# Single edits to a nanobody against a chemotaxis protein

The target was a chemotaxis protein from Alcaligenaceae, or possibly one domain of it: MTTPAPMNRQQRRQLEQQRARQRAQRRVERPVHIPMMRKLRDQISLDMHLALARLRTAPHDDARTDLASTIHTVGVAIANNRRFAEELDHLNAGAEALQAYAASAPLTDEQLAVLAHTCAVIDTILGLIDVPTLWQAEKVAIALVRQQRAAQEQRA

The starting nanobody, numbered sequentially along its chain, was: QVQLVESGGGLVQPGGSLRLSCVASGFTFSPDDPAVPGWFRQAPGKEREGLSLIDDGPSGETSYSDSVKGRFTISRDNAKNTVYLQMNSLKPEDTAVYYCVAYLLRGGRIYRYWGQGTQVTVSS

Backbone model:
Amino acid sequence: MTTPAPMNRQQRRQLEQQRARQRAQRRVERPVHIPMMRKLRDQISLDMHLALARLRTAPHDDARTDLASTIHTVGVAIANNRRFAEELDHLNAGAEALQAYAASAPLTDEQLAVLAHTCAVIDTILGLIDVPTLWQAEKVAIALVRQQRAAQEQRA
Amino acid sequence: QVQLVESGGGLVQPGGSLRLSCVASGFTFSPDDPAVPGWFRQAPGKEREGLSLIDDGPSGETSYSDSVKGRFTISRDNAKNTVYLQMNSLKPEDTAVYYCVAYLLRGGRIYRYWGQGTQVTVSS
């Protein structure tokens, strides 16, 4: 089988530009390459605890959304795993506390305590699950939270 | 009470097509109630793999794993409470048990339900 004829200069330049855009797009779309979960776990944990700290000081839709997204992502990741059944109950309690916040009620000290415990449980789980599981779970969690927000906005 | 029942698996030659169906009961696909149905598979000797998800909200967004993007298409028919997976250009590597999955968010809680699975075999 013969080798195809080489492309001319203009065709090569266009192909190189297209490949450069595709490589740039792939880099943007790829998960962060961390030698491990350690850096990813630390970033998720930091973002989660910062979101909780913001909710303690003032109502923030962004912080509520960020915390709910993390709770739901980890909840999806462990939902079928009986090893984590007790942890899932704690995560669900945290999600219920945030649902009361979404109903425009101030968070109580009890709800904040529940959320702080939920964050501690999530820190433990993040050391036990892998990146592909988290990434798939994040897609589901984003979709669920997006649907919930849309339903709430229709009623408002 | 939630049940997911898959059908449409079988034996097919490489390059062939199959359409899987998943009929749900115990909940309805509704814009007012958050749900994310989808498909997973588990090949012999491998861990289960998420393939495709469909957002049951107003956007109707779909997602695919890189291994099936462009070959598989997820869709739904809300009147029949059914989710489909159209599988084209099948390869021997697609041989697996295929599972319907649904994630529900109710009362602030996440529920995950699996079907029993349907075998797909791609072989000459």
């Amino acid at each position: 089988m013969t080798t195809p004829a080489p492309m001319n200069r203009q065709q090569r330049r266009q192909l190189e530009q297209q490949r450069a855009r595709q490589r740039a797009q792939r880099r943007v779309e790829r998960p962060v390459h961390i030698p491990m979960m350690r850096k990813l776990r630390d970033q998720i944990s930091l973002d989660m605890h910062l979101a909780l700290a913001r909710l303690r000081t003032a109502p923030h839709d962004d912080a509520r959304t960020d915390l709910a997204s993390t709770i739901h992502t980890v909840g999806v990741a462990i939902a079928n795993n009986r090893r984590f059944a007790e942890e899932l109950d704690h995560l669900n309690a945290g999600a219920e506390a945030l649902q009361a916040y979404a109903a425009s009620a101030p968070l109580t000290d009890e709800q904040l305590a529940v959320l702080a415990h939920t964050c501690a449980v999530i820190d433990t789980i993040l050391g036990l699950i892998d990146v592909p599981t988290l990434w798939q779970a994040e897609k589901v969690a984003i979709a669920l939270v997006r649907q919930q927000r849309a339903a709430q906005e229709q009623r408002a | 009470q939630v049940q997911l029942v898959e059908s449409g698996g079988g034996l097919v030659q490489p390059g062939g097509s199959l359409r899987l169906s998943c009929v749900a009961s115990g909940f309805t696909f509704s814009p007012d109630d958050p749900a994310v149905p989808g498909w997973f598979r588990q090949a012999p000797g491998k861990e289960r793999e998420g393939l495709s998800l469909i957002d049951d909200g107003p956007s109707g967004e779909t997602s695919y794993s890189d291994s099936v993007k462009g070959r598989f298409t997820i869709s739904r028919d809300n009147a029949k409470n059914t989710v489909y997976l159209q599988m084209n250009s099948l390869k021997p590597e697609d041989t697996a048990v295929y599972y319907c999955v649904a994630y529900l968010l109710r009362g602030g809680r996440i529920y995950r339900y699996w079907g029993q699975g349907t075998q797909v075999t791609v072989s000459s």

All structures and outcomes described here were predicted by a model, and none was verified by measurement.

Design 1. Tyrosine was put in place of Arg109 in the binder's CDR3 loop. The starting nanobody could not be placed reliably on the target, so the arginine's partners were unknown. Following the edit, the complex was predicted to be less stable. Its geometry remained too uncertain to show why, and the start stayed as the working design.

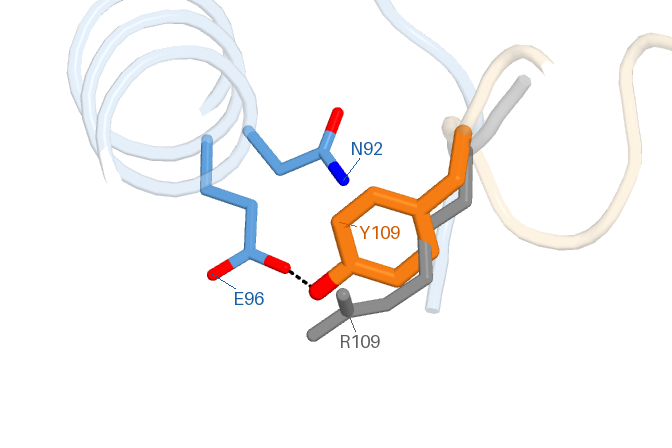
Tyrosine (orange) in place of Arg109 (gray), with target residues Asn92 and Glu96 (blue). Dashes in these pictures mark polar contacts in a single prediction; some don't hold up in repeat predictions, and the text doesn't count them.

Design 2. Leucine was put in place of Arg112, another CDR3 residue with unknown partners. The edit made the binder stick far more tightly in the prediction. Leu112 rested against the target's Ala79 and Asn80, a patch that probably suited a compact nonpolar side chain better than a long, charged one. This became the working design.

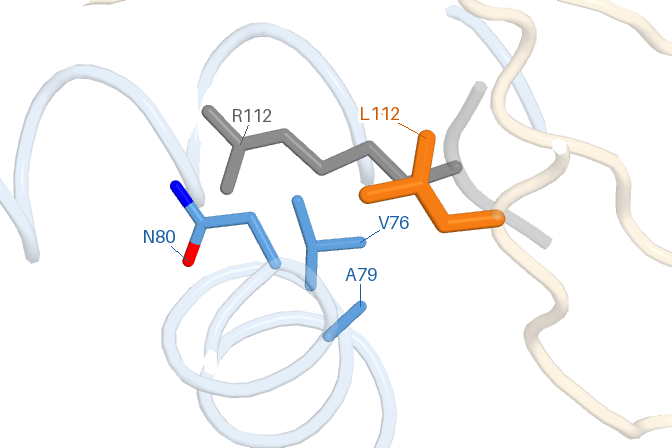
Leucine in place of Arg112, with target residues Val76, Ala79 and Asn80.

Design 3. Glutamine was put in place of Pro34 in CDR1, which lay against the target's Gln147 and Gln148. Once it was introduced, the modelled interaction weakened sharply, and no dependable binding position remained. The rigid proline ring may have both shaped the loop and fitted the target helix. Proline was kept.

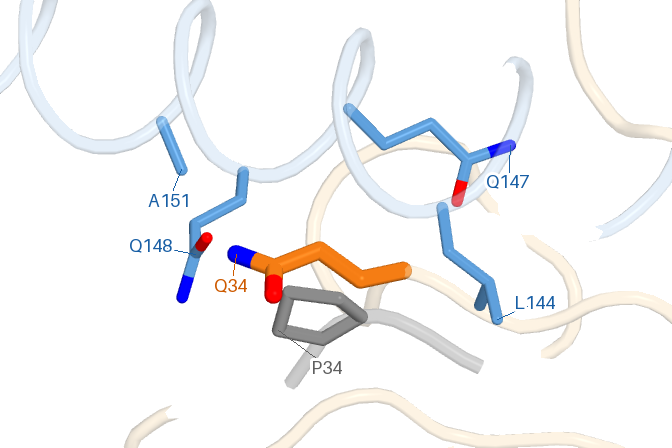
Glutamine in place of Pro34, with target residues Leu144, Gln147, Gln148 and Ala151.

Design 4. Methionine was put in place of Tyr103 in CDR3, which touched the target's Val76 and Val140. The variant was predicted to associate far less readily than the working design, and its placement was uncertain. A slim, flexible chain perhaps could not fill the site as tyrosine had.

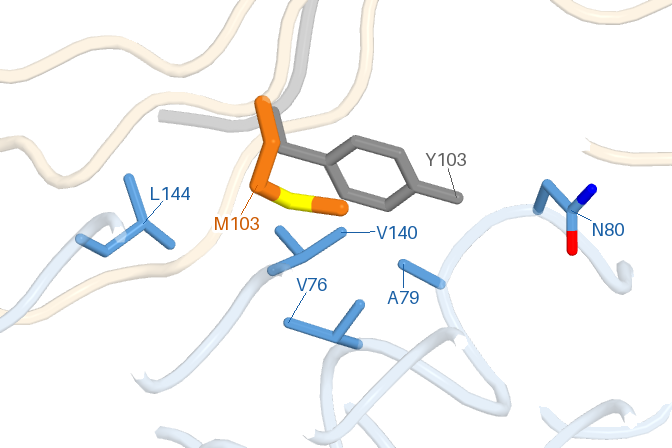
Methionine in place of Tyr103, with target residues Val76, Ala79, Asn80, Val140 and Leu144.

Design 5. Tryptophan was put in place of Val36 in CDR1, which met the target's Val140 and Leu144. This left the binder's predicted hold much looser, with no clear arrangement of the complex. Both side chains are hydrophobic, so the bulk of tryptophan was the likely difficulty.

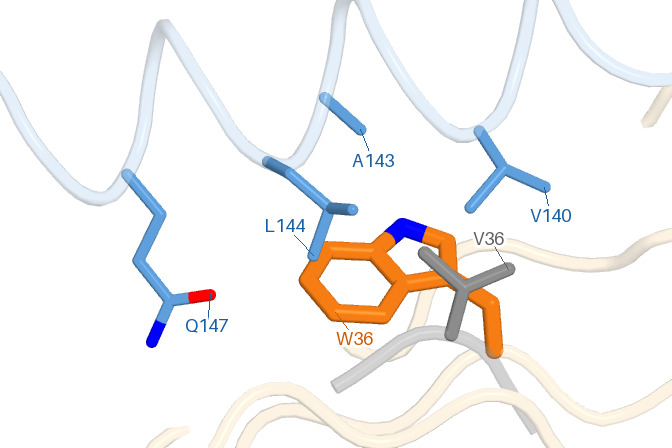
Tryptophan in place of Val36, with target residues Val140, Ala143, Leu144 and Gln147.

Design 6. Proline was put in place of Leu112, the binder's contact with target residues Ala79 and Asn80. Following the edit, the computed complex was far less stable, and its contacts could not be assigned. Proline reaches less far than leucine and restricts the backbone, and either property could have disturbed the fit.

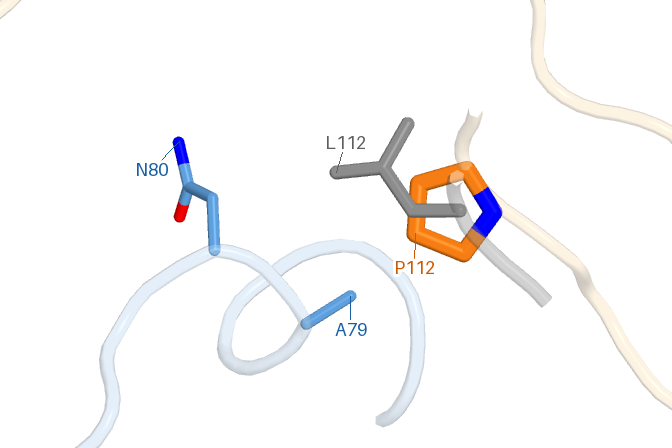
Proline in place of Leu112, with target residues Ala79 and Asn80.

Design 7. Histidine was put in place of Leu112, at the same patch of the target. The binder was expected to stick much less tightly and could no longer be positioned with confidence. Taken with arginine and proline, this polar ring suggested that the site favored both the shape and the nonpolar character of leucine, which was retained.

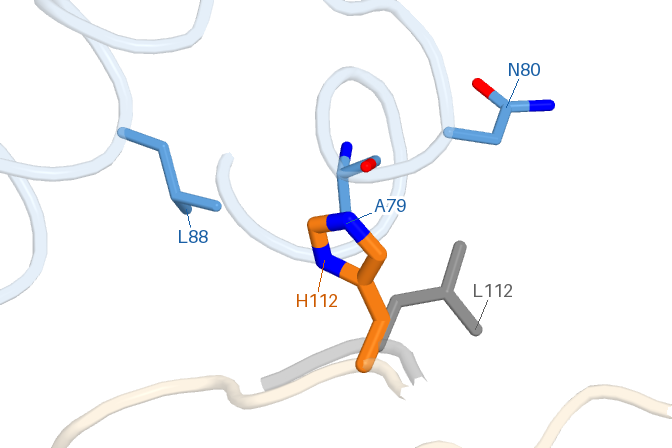
Histidine in place of Leu112, overlaid on the earlier design's pose, with target residues Ala79, Asn80 and Leu88.

Design 8. Phenylalanine was put in place of Tyr103, which sat against the target's Val76 and Val140. Once it was introduced, the predicted interaction weakened greatly, leaving the binding geometry unresolved. Only a hydroxyl group had been removed, so that group apparently mattered, although tyrosine's contacts did not reveal why.

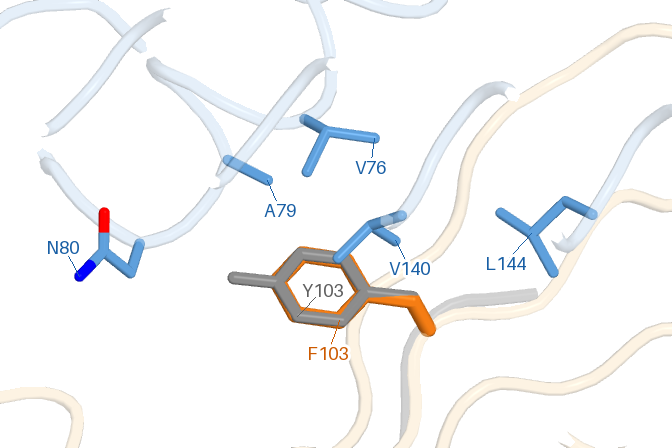
Phenylalanine in place of Tyr103, with target residues Val76, Ala79, Asn80, Val140 and Leu144.

Design 9. Asparagine was put in place of Leu105 in CDR3, which nestled among the target's His72, Leu144 and Val145. In the model, this variant associated far less readily and found no convincing position. A polar amide was probably a poor match for that largely hydrophobic surface. Leucine stayed.

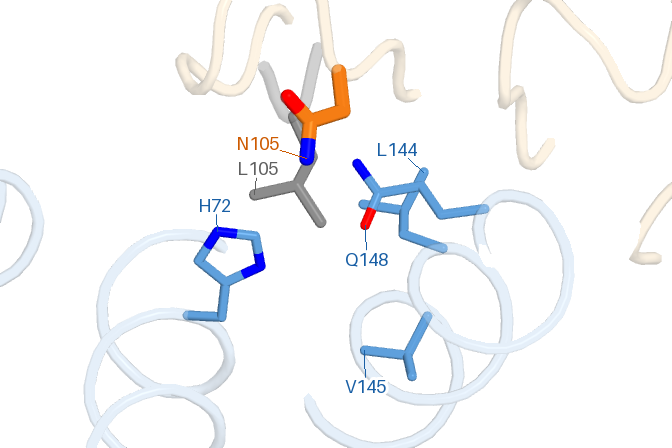
Asparagine in place of Leu105, with target residues His72, Leu144, Val145 and Gln148.

Design 10. Alanine was put in place of Gly108 in CDR3, which made backbone hydrogen bonds with the target's His72 and Gln99. The edit left the predicted hold far tighter. Ala108 kept only the bond to His72 but now pressed against target residues Ala95, Glu96 and Gln99. Nearby, the binder's Gly107 gained a backbone hydrogen bond to target Gln148, and its Arg109 a salt bridge to target Asp89. The added methyl group may have filled a small gap and steadied the loop. This became the working design.

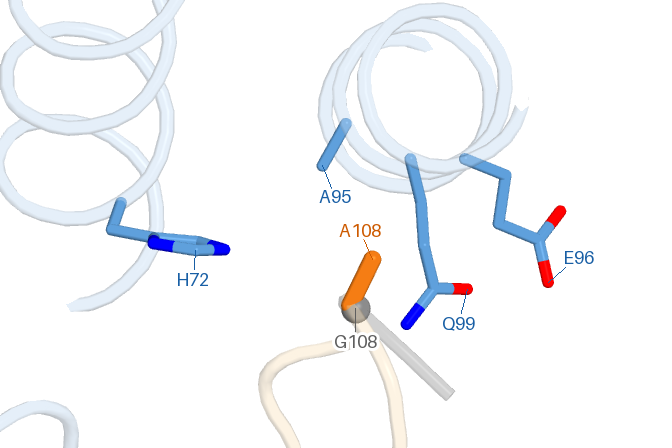
Alanine in place of Gly108, with target residues His72, Ala95, Glu96 and Gln99.

Design 11. Histidine was put in place of Gly107, the CDR3 residue with a backbone hydrogen bond to the target's Gln148. Following the edit, the complex was predicted to be far less stable. The bond survived, so the contacts did not explain the loss. Possibly the loop needed the small size or flexibility of glycine, which was kept.

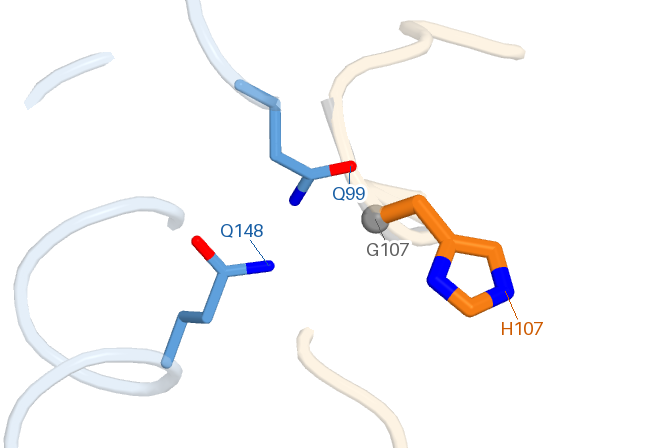
Histidine in place of Gly107, with target residues Gln99 and Gln148.

Design 12. Alanine was put in place of Asp56 in CDR2, which leaned on the target's Gln147. The edit made the binder stick more tightly in the model. Ala56 only grazed Gln147, but its neighbor in the binder, Asp55, gained a hydrogen bond to that residue. Removing a negative charge from this acidic loop may have let Asp55 settle into position. This became the working design.

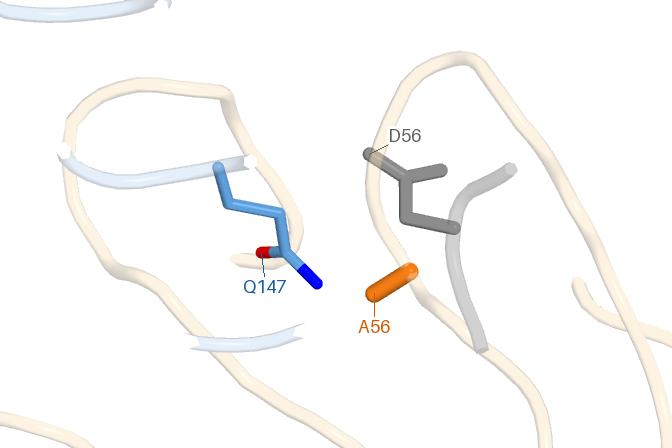
Alanine in place of Asp56, with target residue Gln147.

Design 13. Glycine was put in place of Tyr103, which spanned the target's Val76 and Val140. Once it was introduced, the computed interaction weakened severely. Gly103 scarcely reached target Val140 and Leu144. The binder's Val36 and Leu53 gained contacts with target Ala143 and Val140, respectively, but its Ala108 and Ile110 lost their backbone hydrogen bonds to target His72 and Asn92. The interface seemed to have shifted around the vacated space, and tyrosine was retained.

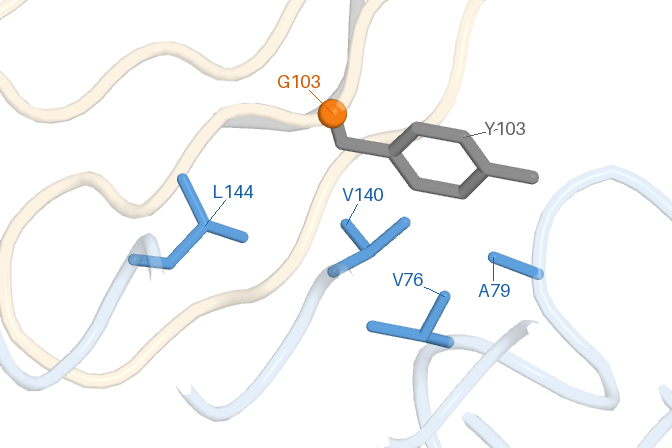
Glycine in place of Tyr103, with target residues Val76, Ala79, Val140 and Leu144.

Design 14. Threonine was put in place of Asp33 in CDR1, which brushed the target's Gln147. The variant was predicted to associate about as readily as the working design. Thr33 made the same marginal contact, which probably explained the tolerance, although the binder's Asp32 lost its salt bridge to target Arg155. The edit was not carried forward.

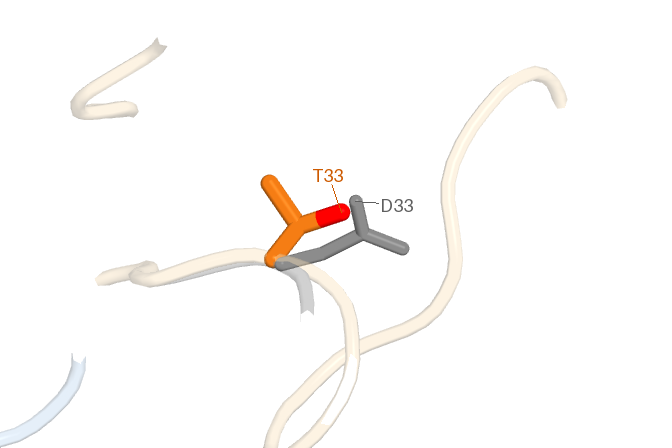
Threonine in place of Asp33, with no target residue near enough to be drawn.

Design 15. Leucine was put in place of Ile110 in CDR3, which touched the target's His72 and Val76 and made a backbone hydrogen bond with its Asn92. This left the modelled hold much as it was. Leu110 traded His72 for target Gly75 and kept the other two contacts, so either isomer appeared to fit. Isoleucine stayed.

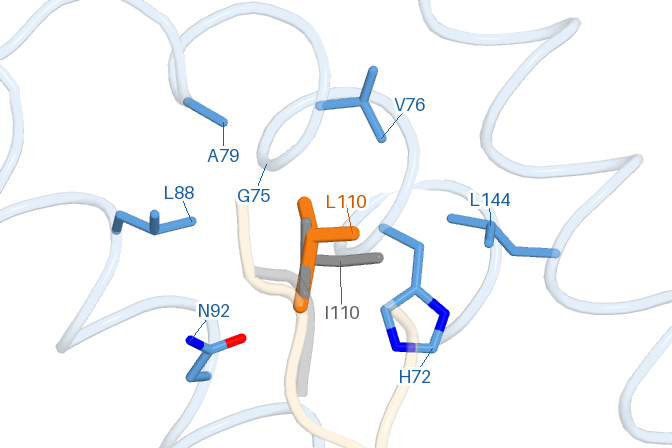
Leucine in place of Ile110, with target residues His72, Gly75, Val76, Ala79, Leu88, Asn92 and Leu144.

Design 16. Isoleucine was put in place of Leu53 in CDR2, which lightly touched the target's Gln136 and Val140. Following the edit, the predicted complex was about equally stable. Ile53 sat more closely against Val140, apparently for little net gain, and the working design was unchanged.

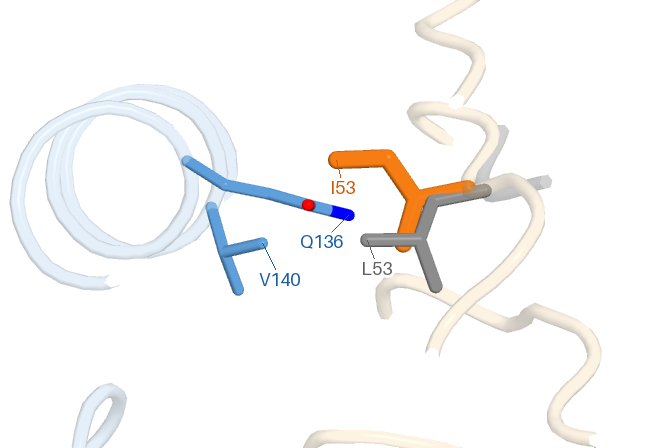
Isoleucine in place of Leu53, with target residues Gln136 and Val140.

The best of the series was design 12, predicted to bind far better than the start. It carried leucine in place of Arg112, alanine in place of Gly108 and alanine in place of Asp56.

Its sequence was: QVQLVESGGGLVQPGGSLRLSCVASGFTFSPDDPAVPGWFRQAPGKEREGLSLIDAGPSGETSYSDSVKGRFTISRDNAKNTVYLQMNSLKPEDTAVYYCVAYLLRGARIYLYWGQGTQVTVSS

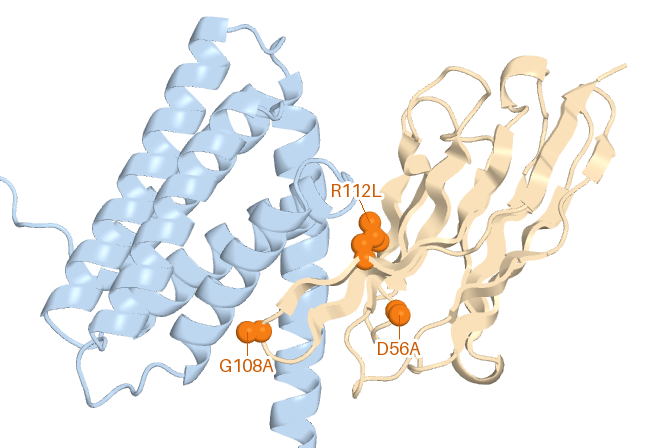
The whole final complex, with the target pale blue, the binder pale orange and the side chains that differ from the start as orange spheres.

For this largely helical site, the predictions favored closely fitted, mostly nonpolar side chains, especially in CDR3. The binder did best with leucine at 112 against target Ala79 and Asn80, tyrosine at 103 against target Val76 and Val140, and leucine at 105 against target His72, Leu144 and Val145. Alanine suited binder position 108 and glycine 107, while 110 accepted isoleucine or leucine. In CDR1, Pro34 and Val36 extended the contact along the target helix from Val140 to Gln148.

Polar contacts surrounded this core. CDR3 made backbone hydrogen bonds with target His72, Asn92 and Gln148, and alanine at binder position 56 appeared to help Asp55 bond to target Gln147. In the final model, the binder's Asp32, Glu61 and Arg109 formed salt bridges with target Arg155, Arg146 and Glu96, respectively, though the first seemed dispensable. In the binder, the predictions disfavored large rings at 36 and 107, polar amides at 34 and 105, tyrosine at 109, arginine, histidine or proline at 112, and every replacement tried for Tyr103, even phenylalanine.